# Fitting a nanobody to a SnoaL-like domain

This site on a SnoaL-like domain-containing protein poses a mixed chemical problem: aromatic and aliphatic side chains lie among proline-rich loops and scattered charges. A binder has to cover the greasy surface while accommodating the polar groups around it. All structures here are computer models, and every effect on binding is predicted from them, not measured.

Target sequence: MSERDKAWQPEDLTRLFVERVNARDAEGIAALYEPDAVMAYPPGSVTVGREAIHAFWAKVLPQLPPFEQEAPLPTLASGDIALTSTPPKDGAGARAQVVRRQPDGSWLRLIDQPEFTTPPA

Starting nanobody: EVQVVESGGGLVQPGGSLRLSCAASGFNGLFDITYVAWYRQAPGNQHERVAIISPLGSTEYRDSVKGRFTISRDNAKNTGYLQMNSLKSEDTAVYYCATWIALRGGPNEEYAYWGQGTQVTVSS

In silico complex, binder last:
């Protein structure tokens, strides 16, 4: 049994996400989200809750290439809430997450927009 | 393992029509969250994207085929299609289907699953 690193700053969530995708660790990815977190993915849908987010990533990870680490934009924080974001790159839209400081001082995602896109009509 | 197989190519006169099919297997229920794209390559030319359809059905076309080609998908059959109407000699090429999971990360075609290609020949 391994013990996973926690996100001690909001930006750690972005780094840990990529590390856990590359490790194919669906449980570890889901652990970056609050129990009732909302992820705006797959396209046109919303995945609600850590359990559903876990099931989603367990399903897709075997078919994904390795991800590269991202250089997030500066975090915007107000108290225990922060916005993390990644700029648009290579035709892909920006990403953004609302993240929240936990009682133990670590951070988790509560809202995740993995890519801003314009869906068709 | 994911496999992609094109079919429907052939020899046709100018002004004619063909319908290409892109049968995908091995996505394990994930085909409905893929992009499907058709590319073509004529001898001596670079590989070029002709049409693309998103998981939600949004489409884009190369300017030279707009109004003549229609990309579509049938997620229940794990199949994409390219309807090619009003064919011209300049459309002669090997046509390739590419599919990939719609997730962010780098150039998408770099991680695509490709078929073997199907020849389209438009002869005058």
């Amino acid at each position: 049994m391994s013990e996973r690193d926690k996100a001690w700053q909001p930006e750690d969530l972005t780094r840990l996400f990529v590390e856990r995708v590359n490790a194919r660790d669906a449980e570890g990815i889901a652990a970056l989200y609050e129990p009732d977190a909302v992820m705006a993915y797959p396209p046109g849908s919303v995945t609600v809750g850590r359990e559903a987010i876990h099931a989603f990533w367990a399903k897709v990870l075997p078919q994904l290439p390795p991800f590269e680490q991202e250089a997030p934009l500066p975090t915007l924080a107000s108290g225990d809430i922060a916005l993390t974001s990644t700029p648009p790159k290579d035709g892909a839209g920006a990403r953004a997450q609302v993240v929240r400081r936990q009682p133990d001082g670590s951070w988790l995602r509560l809202i995740d927009q993995p890519e801003f896109t314009t869906p068709p009509a | 393992e994911v496999q992609v197989v094109e079919s429907g190519g052939g020899l046709v006169q100018p002004g004619g029509s063909l319908r290409l099919s892109c049968a995908a297997s091995g996505f394990n229920g994930l085909f409905d969250i893929t992009y499907v794209a058709w590319y073509r390559q004529a001898p001596g030319n670079q590989h070029e994207r002709v049409a693309i359809i998103s998981p939600l059905g949004s489409t884009e076309y190369r300017d030279s085929v707009k109004g003549r080609f229609t990309i579509s998908r049938d997620n229940a059959k794990n199949t994409g299609y390219l309807q090619m109407n009003s064919l011209k000699s300049e459309d002669t090429a090997v046509y390739y289907c590419a599919t990939w999971i719609a997730l962010r990360g780098g150039p998408n075609e770099e991680y695509a699953y490709w078929g073997q290609g199907t020849q389209v020949t438009v002869s005058s």

Numbering runs sequentially along each chain and follows no antibody scheme.

## 1. p.Leu56Val

The binder's Leu56, in CDR2, rests against target Pro43 and Gly44. With valine there, the candidate ranks about level with the start, which remains the working design. The shorter side chain reaches only Gly44, suggesting that its contact with Pro43 matters little.

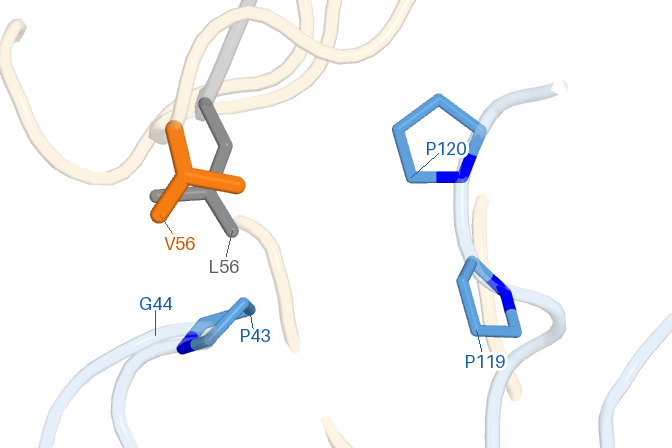
The p.Leu56Val replacement, with the old side chain gray, the new one orange, and target Pro43, Gly44, Pro119 and Pro120 blue. The close-ups each come from a single predicted structure, whose polar contacts are dashed; the text follows the consensus of the predictions, so the two can differ.

## 2. p.Asn28Ser

In CDR1, Asn28 only grazes target Lys59 and Gln63. Predicted affinity is essentially unchanged with serine, and the replacement is not kept. Serine brushes the same pair, so neither small polar residue seems to contribute much.

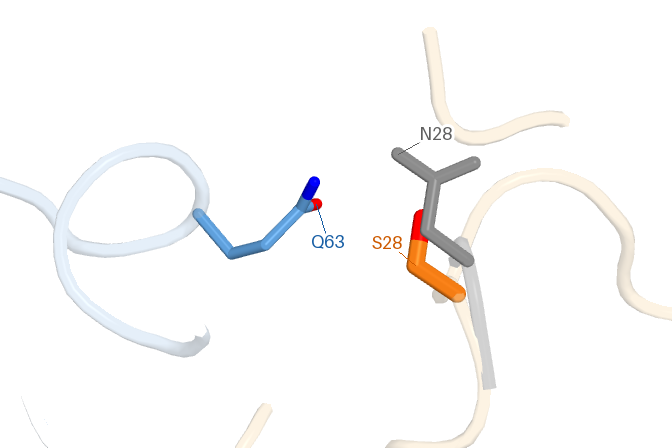
The p.Asn28Ser replacement beside target Gln63.

## 3. p.Ile33Met

Ile33 of CDR1 sits against target Pro42 and Phe56. The methionine candidate scores above the start and becomes the working design.

Met33 keeps both contacts and adds target Tyr41 and Pro43. Elsewhere, binder Arg104 gains target Glu70, and binder Tyr111 gains target Pro66. A longer, unbranched side chain probably follows this surface of rings more closely than isoleucine can.

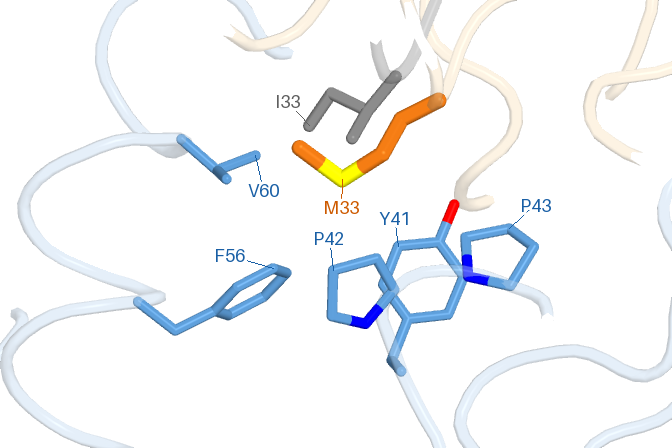
The p.Ile33Met replacement among target Tyr41, Pro42, Pro43, Phe56 and Val60.

## 4. p.Phe27Tyr, p.Ser58Tyr and p.Gly106Ile

Phe27 in CDR1 has a backbone hydrogen bond to target Gln63. Ser58 in CDR2 skims target Thr118, Pro119 and Pro120, while Gly106 in CDR3 skims target Asp90 and Ala92. Predicted affinity falls with the three replacements, and all are dropped.

Tyr58 now lies against the two prolines and Ile106 against target Gly91, but Tyr27 loses the hydrogen bond. Other contacts go too, including binder Met33 with target Tyr41. The losses may outweigh the gains, though no single replacement can be blamed.

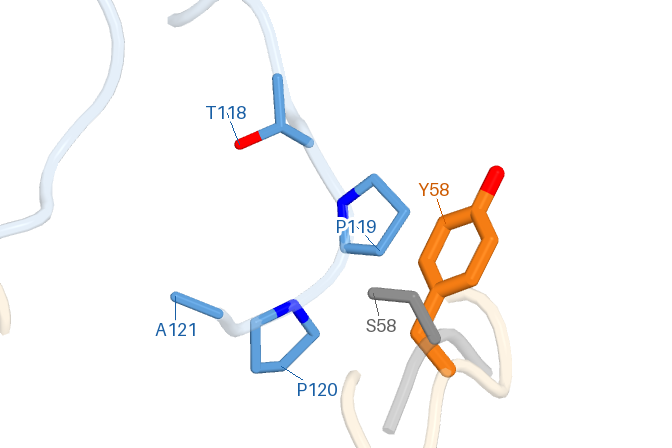
The p.Ser58Tyr replacement alongside target Thr118, Pro119, Pro120 and Ala121.

## 5. p.Ile101Trp

Ile101 in CDR3 contacts target Leu64. The tryptophan candidate ranks lower, so isoleucine stays.

Trp101 touches target Gln63 as well as Leu64, but the binder shifts. Its Arg104 leaves target Phe67 and Glu70, and its Pro107 leaves target Gly91. In this setting, making room for the indole appears to cost contacts further along the loop.

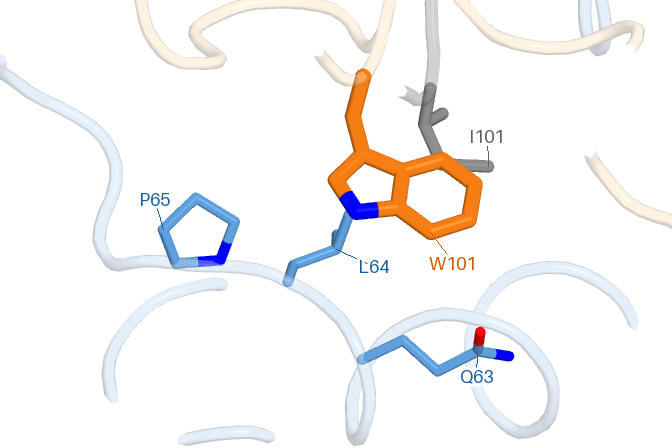
The p.Ile101Trp replacement near target Gln63, Leu64 and Pro65.

## 6. p.Tyr111Pro

Tyr111 of CDR3 leans on target Pro65 and Pro66. Proline leaves the ranking about where it was and is not carried forward.

Pro111 makes no lasting target contact, and the pose moves. Binder Met33 loses target Tyr41, but both it and binder Leu103 gain target Val60. Leu103 also takes over the backbone hydrogen bond to Tyr41 from binder Ala102. These adjustments may offset the missing ring.

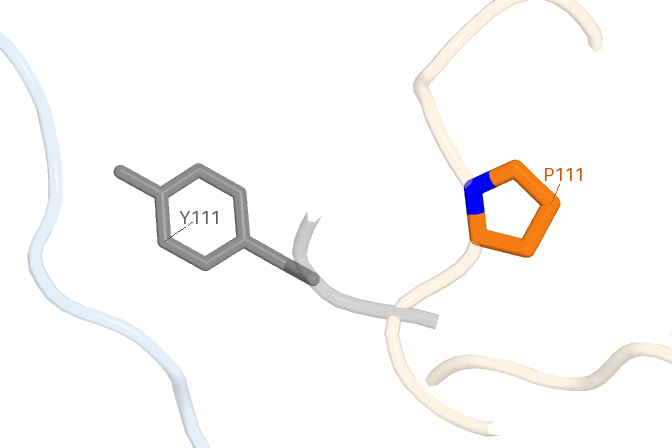
The p.Tyr111Pro replacement, with the old binder laid onto the new pose and no target residue close enough to draw.

## 7. p.Arg104Tyr

Arg104 in CDR3 contacts target Phe67, Glu70 and Arg95, with a backbone hydrogen bond to target Glu115. Its positive charge lies close to that of Arg95. With tyrosine, predicted affinity decreases, and the working design stands.

In a shifted pose, Tyr104 meets target Phe17, Arg95 and Pro114, and the hydrogen bond is gone. Removing the like charge is evidently not enough, perhaps because the large ring reseats the loop.

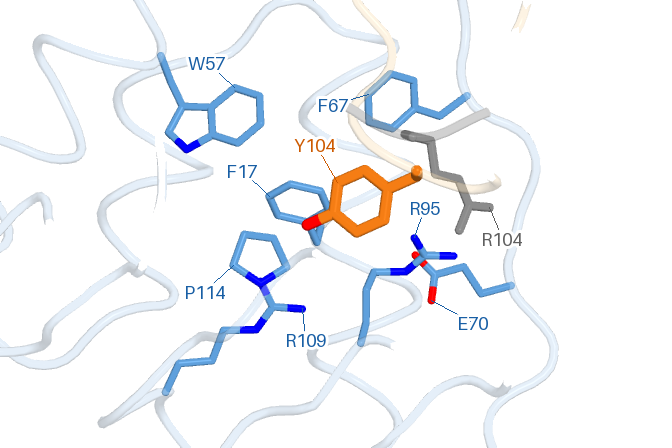
The p.Arg104Tyr replacement with target Phe17, Phe67, Glu70, Arg95 and Pro114.

## 8. p.Arg104His

The same binder arginine, beside target Phe67, Glu70 and Arg95, now becomes histidine. Predicted affinity rises, and His104 joins Met33 in the working design.

Histidine settles against target Pro65 and Phe67 and forms a backbone-to-backbone hydrogen bond with target Glu68. Binder Leu103 gains a backbone hydrogen bond to target Arg95, and binder Asn108 bonds to the backbone of target Gly91. A likely explanation is that a mostly neutral ring, smaller than tyrosine's, relieves the repulsion while still fitting.

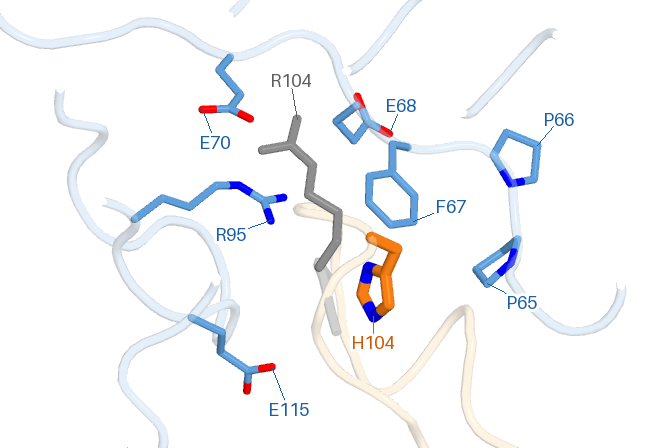
The p.Arg104His replacement with target Pro65, Phe67, Glu68, Glu70 and Arg95.

## 9. p.Gly29Asp

Gly29 in CDR1 has no consistent contact with the target. The aspartate candidate scores below the working design and is set aside.

Asp29 does form a salt bridge with target Lys59, while binder Asn108 loses its bond to target Gly91. Surface salt bridges often barely repay the cost of shedding water, and the loop may also need glycine's flexibility.

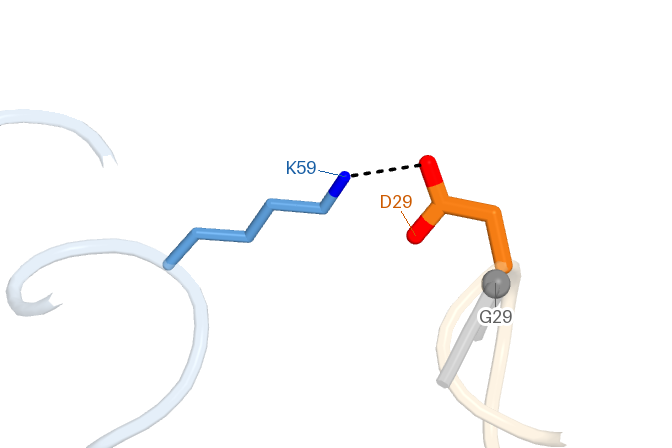
The p.Gly29Asp replacement next to target Lys59.

## 10. p.Tyr35Lys, p.His104Thr and p.Pro107Ser

Tyr35 in CDR1 hydrogen-bonds to target Glu115 and the backbone of target Thr118, against which it also rests. In CDR3, His104 engages target Pro65, Phe67 and Glu68, and Pro107 grazes target Asp90. The combination ranks lower and is discarded.

The pose changes, with Lys35 bonding to the backbone of target Gly91. Thr104 touches target Arg95 and makes a backbone hydrogen bond to target Tyr41, while Ser107 remains marginal. Framework Arg49 loses its bond to target Pro120. A looser hold on the target's C-terminal stretch is a plausible cause, but the three effects cannot be separated.

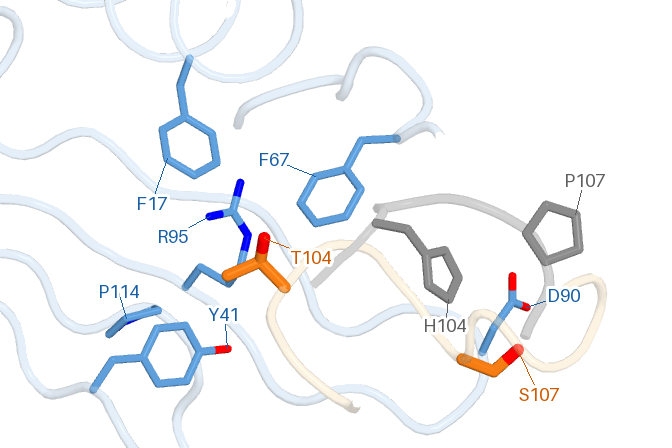
The p.His104Thr and p.Pro107Ser replacements near target Tyr41, Phe67, Asp90 and Arg95, with the old binder laid onto the new pose.

## 11. p.Ile101Trp

Binder Ile101, still against target Leu64, is again replaced by tryptophan, this time with His104 in the loop. Predicted affinity falls sharply, and the candidate is rejected.

Trp101 again adds target Gln63 as the binder moves. Binder Met33 loses target Val60, and binder Tyr35 loses its hydrogen bond to target Thr118, although binder Ser58 gains one there. As before, the bulk seems to disturb the wider fit.

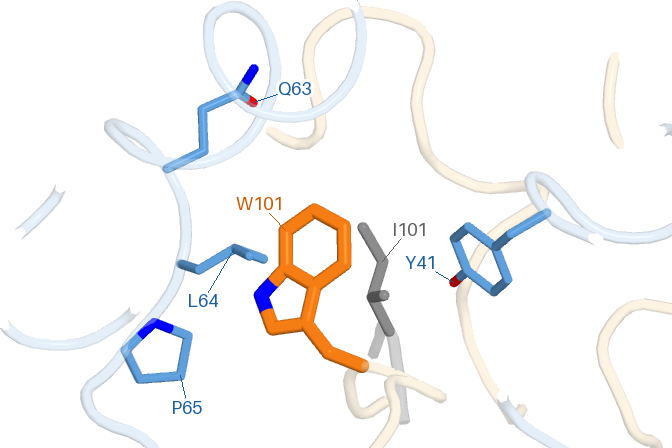
The p.Ile101Trp replacement with target Tyr41, Gln63, Leu64 and Pro65.

## 12. p.Gly106Tyr

Gly106 in CDR3 makes only faint contact with target Glu68, Lys89, Asp90 and Ala92. Tyrosine scores far below glycine, which is retained.

The ring reaches target Pro65 and Phe67, but binder Leu103 loses its bond to target Arg95. Binder Pro55 and Glu60 also part from target Thr117 and Pro119, respectively. This position probably has little room for bulk, consistent with the earlier combination containing Ile106.

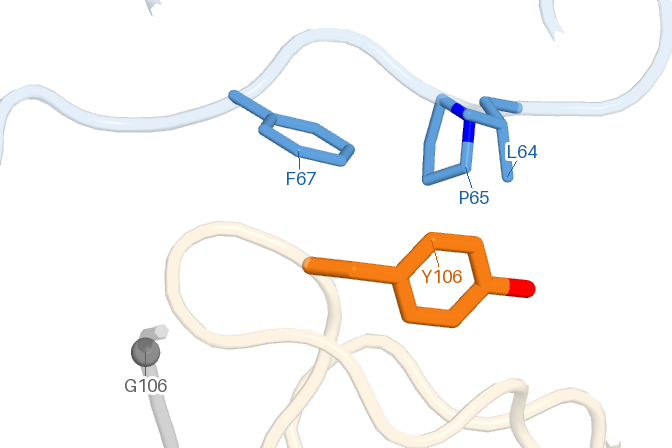
The p.Gly106Tyr replacement near target Leu64, Pro65 and Phe67, with the old binder laid onto the new pose.

## 13. p.Ser58Glu

In the working design, Ser58 of CDR2 lies against target Pro119. Predicted affinity decreases with glutamate, so serine stays.

Glu58 keeps that contact. Binder Leu30 regains target Lys59, and binder Asn108 loses its bond to target Gly91. These small changes do not clearly explain the result.

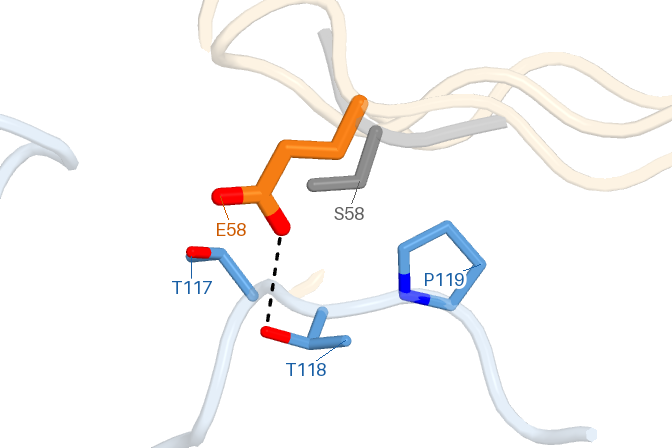
The p.Ser58Glu replacement beside target Thr117, Thr118 and Pro119.

## 14. p.Leu103Arg

Leu103 of CDR3 nestles among target Tyr41, Trp57, Phe67 and Pro114, with a backbone hydrogen bond to target Arg95. The arginine candidate ranks far lower and is not kept.

It cannot be placed reliably on the target, so its contacts are unknown. Presumably this hydrophobic pocket, with an arginine already nearby, tolerates a buried positive charge poorly.

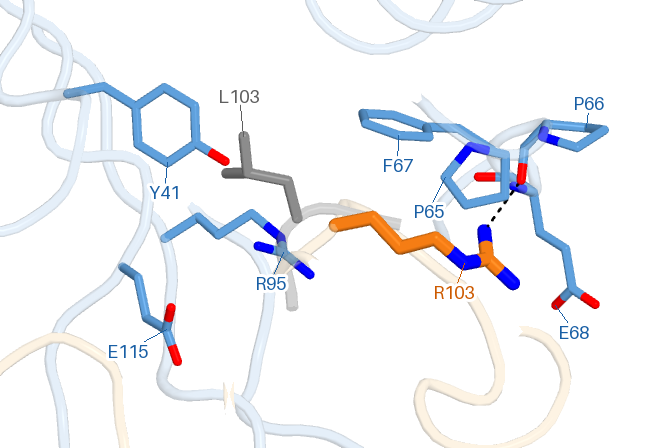
The p.Leu103Arg replacement with target Tyr41, Phe67, Arg95 and Glu115.

## 15. p.Asn28Phe, p.Ile101Trp and p.His104Thr

In CDR1, Asn28 brushes target Gln63. In CDR3, Ile101 touches target Leu64, while His104 contacts target Pro65 and Phe67 and bonds to target Glu68. Predicted affinity increases, and all three replacements enter the working design.

Trp101 spreads over target Gln63, Leu64 and Pro65 and hydrogen-bonds to the Gln63 backbone. Thr104 keeps Pro65 and Phe67 without the Glu68 bond, and Phe28 hardly meets the target. Since tryptophan alone ranks lower twice, context apparently matters. The smaller threonine might give the loop room to seat it, but no candidate isolates that effect or excludes a role for Phe28.

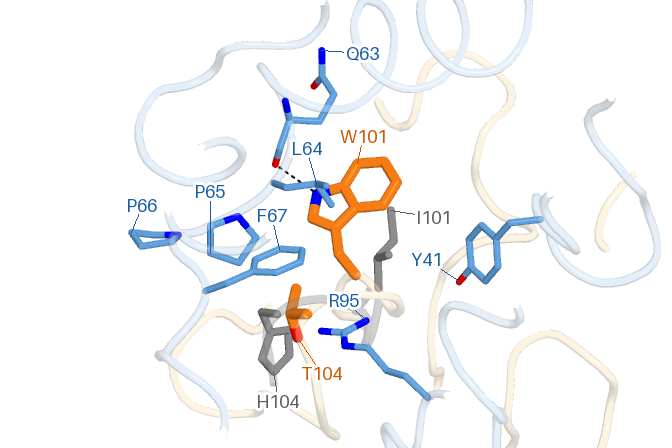
The p.His104Thr and p.Ile101Trp replacements with target Gln63, Leu64, Pro65 and Phe67.

## What this target wants from a binder

Candidate 15 is the best overall, differing from the start by p.Asn28Phe, p.Ile33Met, p.Ile101Trp and p.Arg104Thr. It ranks far higher than the start, and its modelled interface carries moderate confidence.

Final sequence: EVQVVESGGGLVQPGGSLRLSCAASGFFGLFDMTYVAWYRQAPGNQHERVAIISPLGSTEYRDSVKGRFTISRDNAKNTGYLQMNSLKSEDTAVYYCATWWALTGGPNEEYAYWGQGTQVTVSS

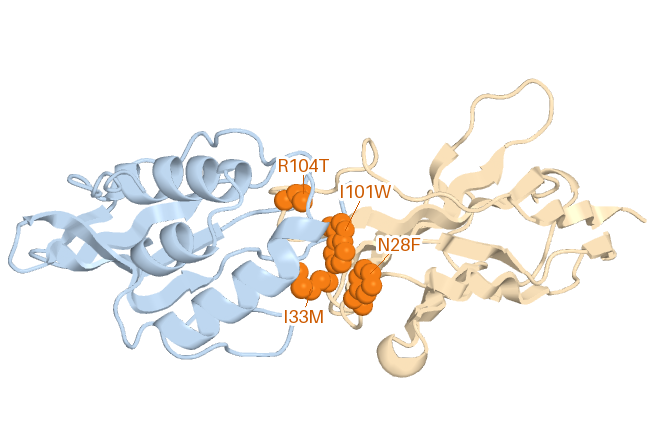
The final complex, with the target pale blue, the binder pale orange, and side chains that differ from the start shown as orange spheres.

The predictions favor a hydrophobic center: leucine at binder position 103 against target Tyr41, Phe56, Trp57 and Pro114, and flexible methionine at binder position 33 over target Tyr41, Pro42, Phe56 and Val60. At binder position 104, they favor a modestly sized, largely neutral residue against target Pro65 and Phe67. Binder Trp101 is favored only in the company of Phe28 and Thr104. Around this center, CDR2 and framework Arg49 hold the target's tail from Thr117 to Ala121.

They disfavor arginine at binder position 103, tyrosine at 104, bulk at 106, and acidic residues at 29 or 58, while the single replacements at 28, 56 and 111 make little difference. An added contact is often predicted to come at the expense of others, so judge each replacement by the whole interface.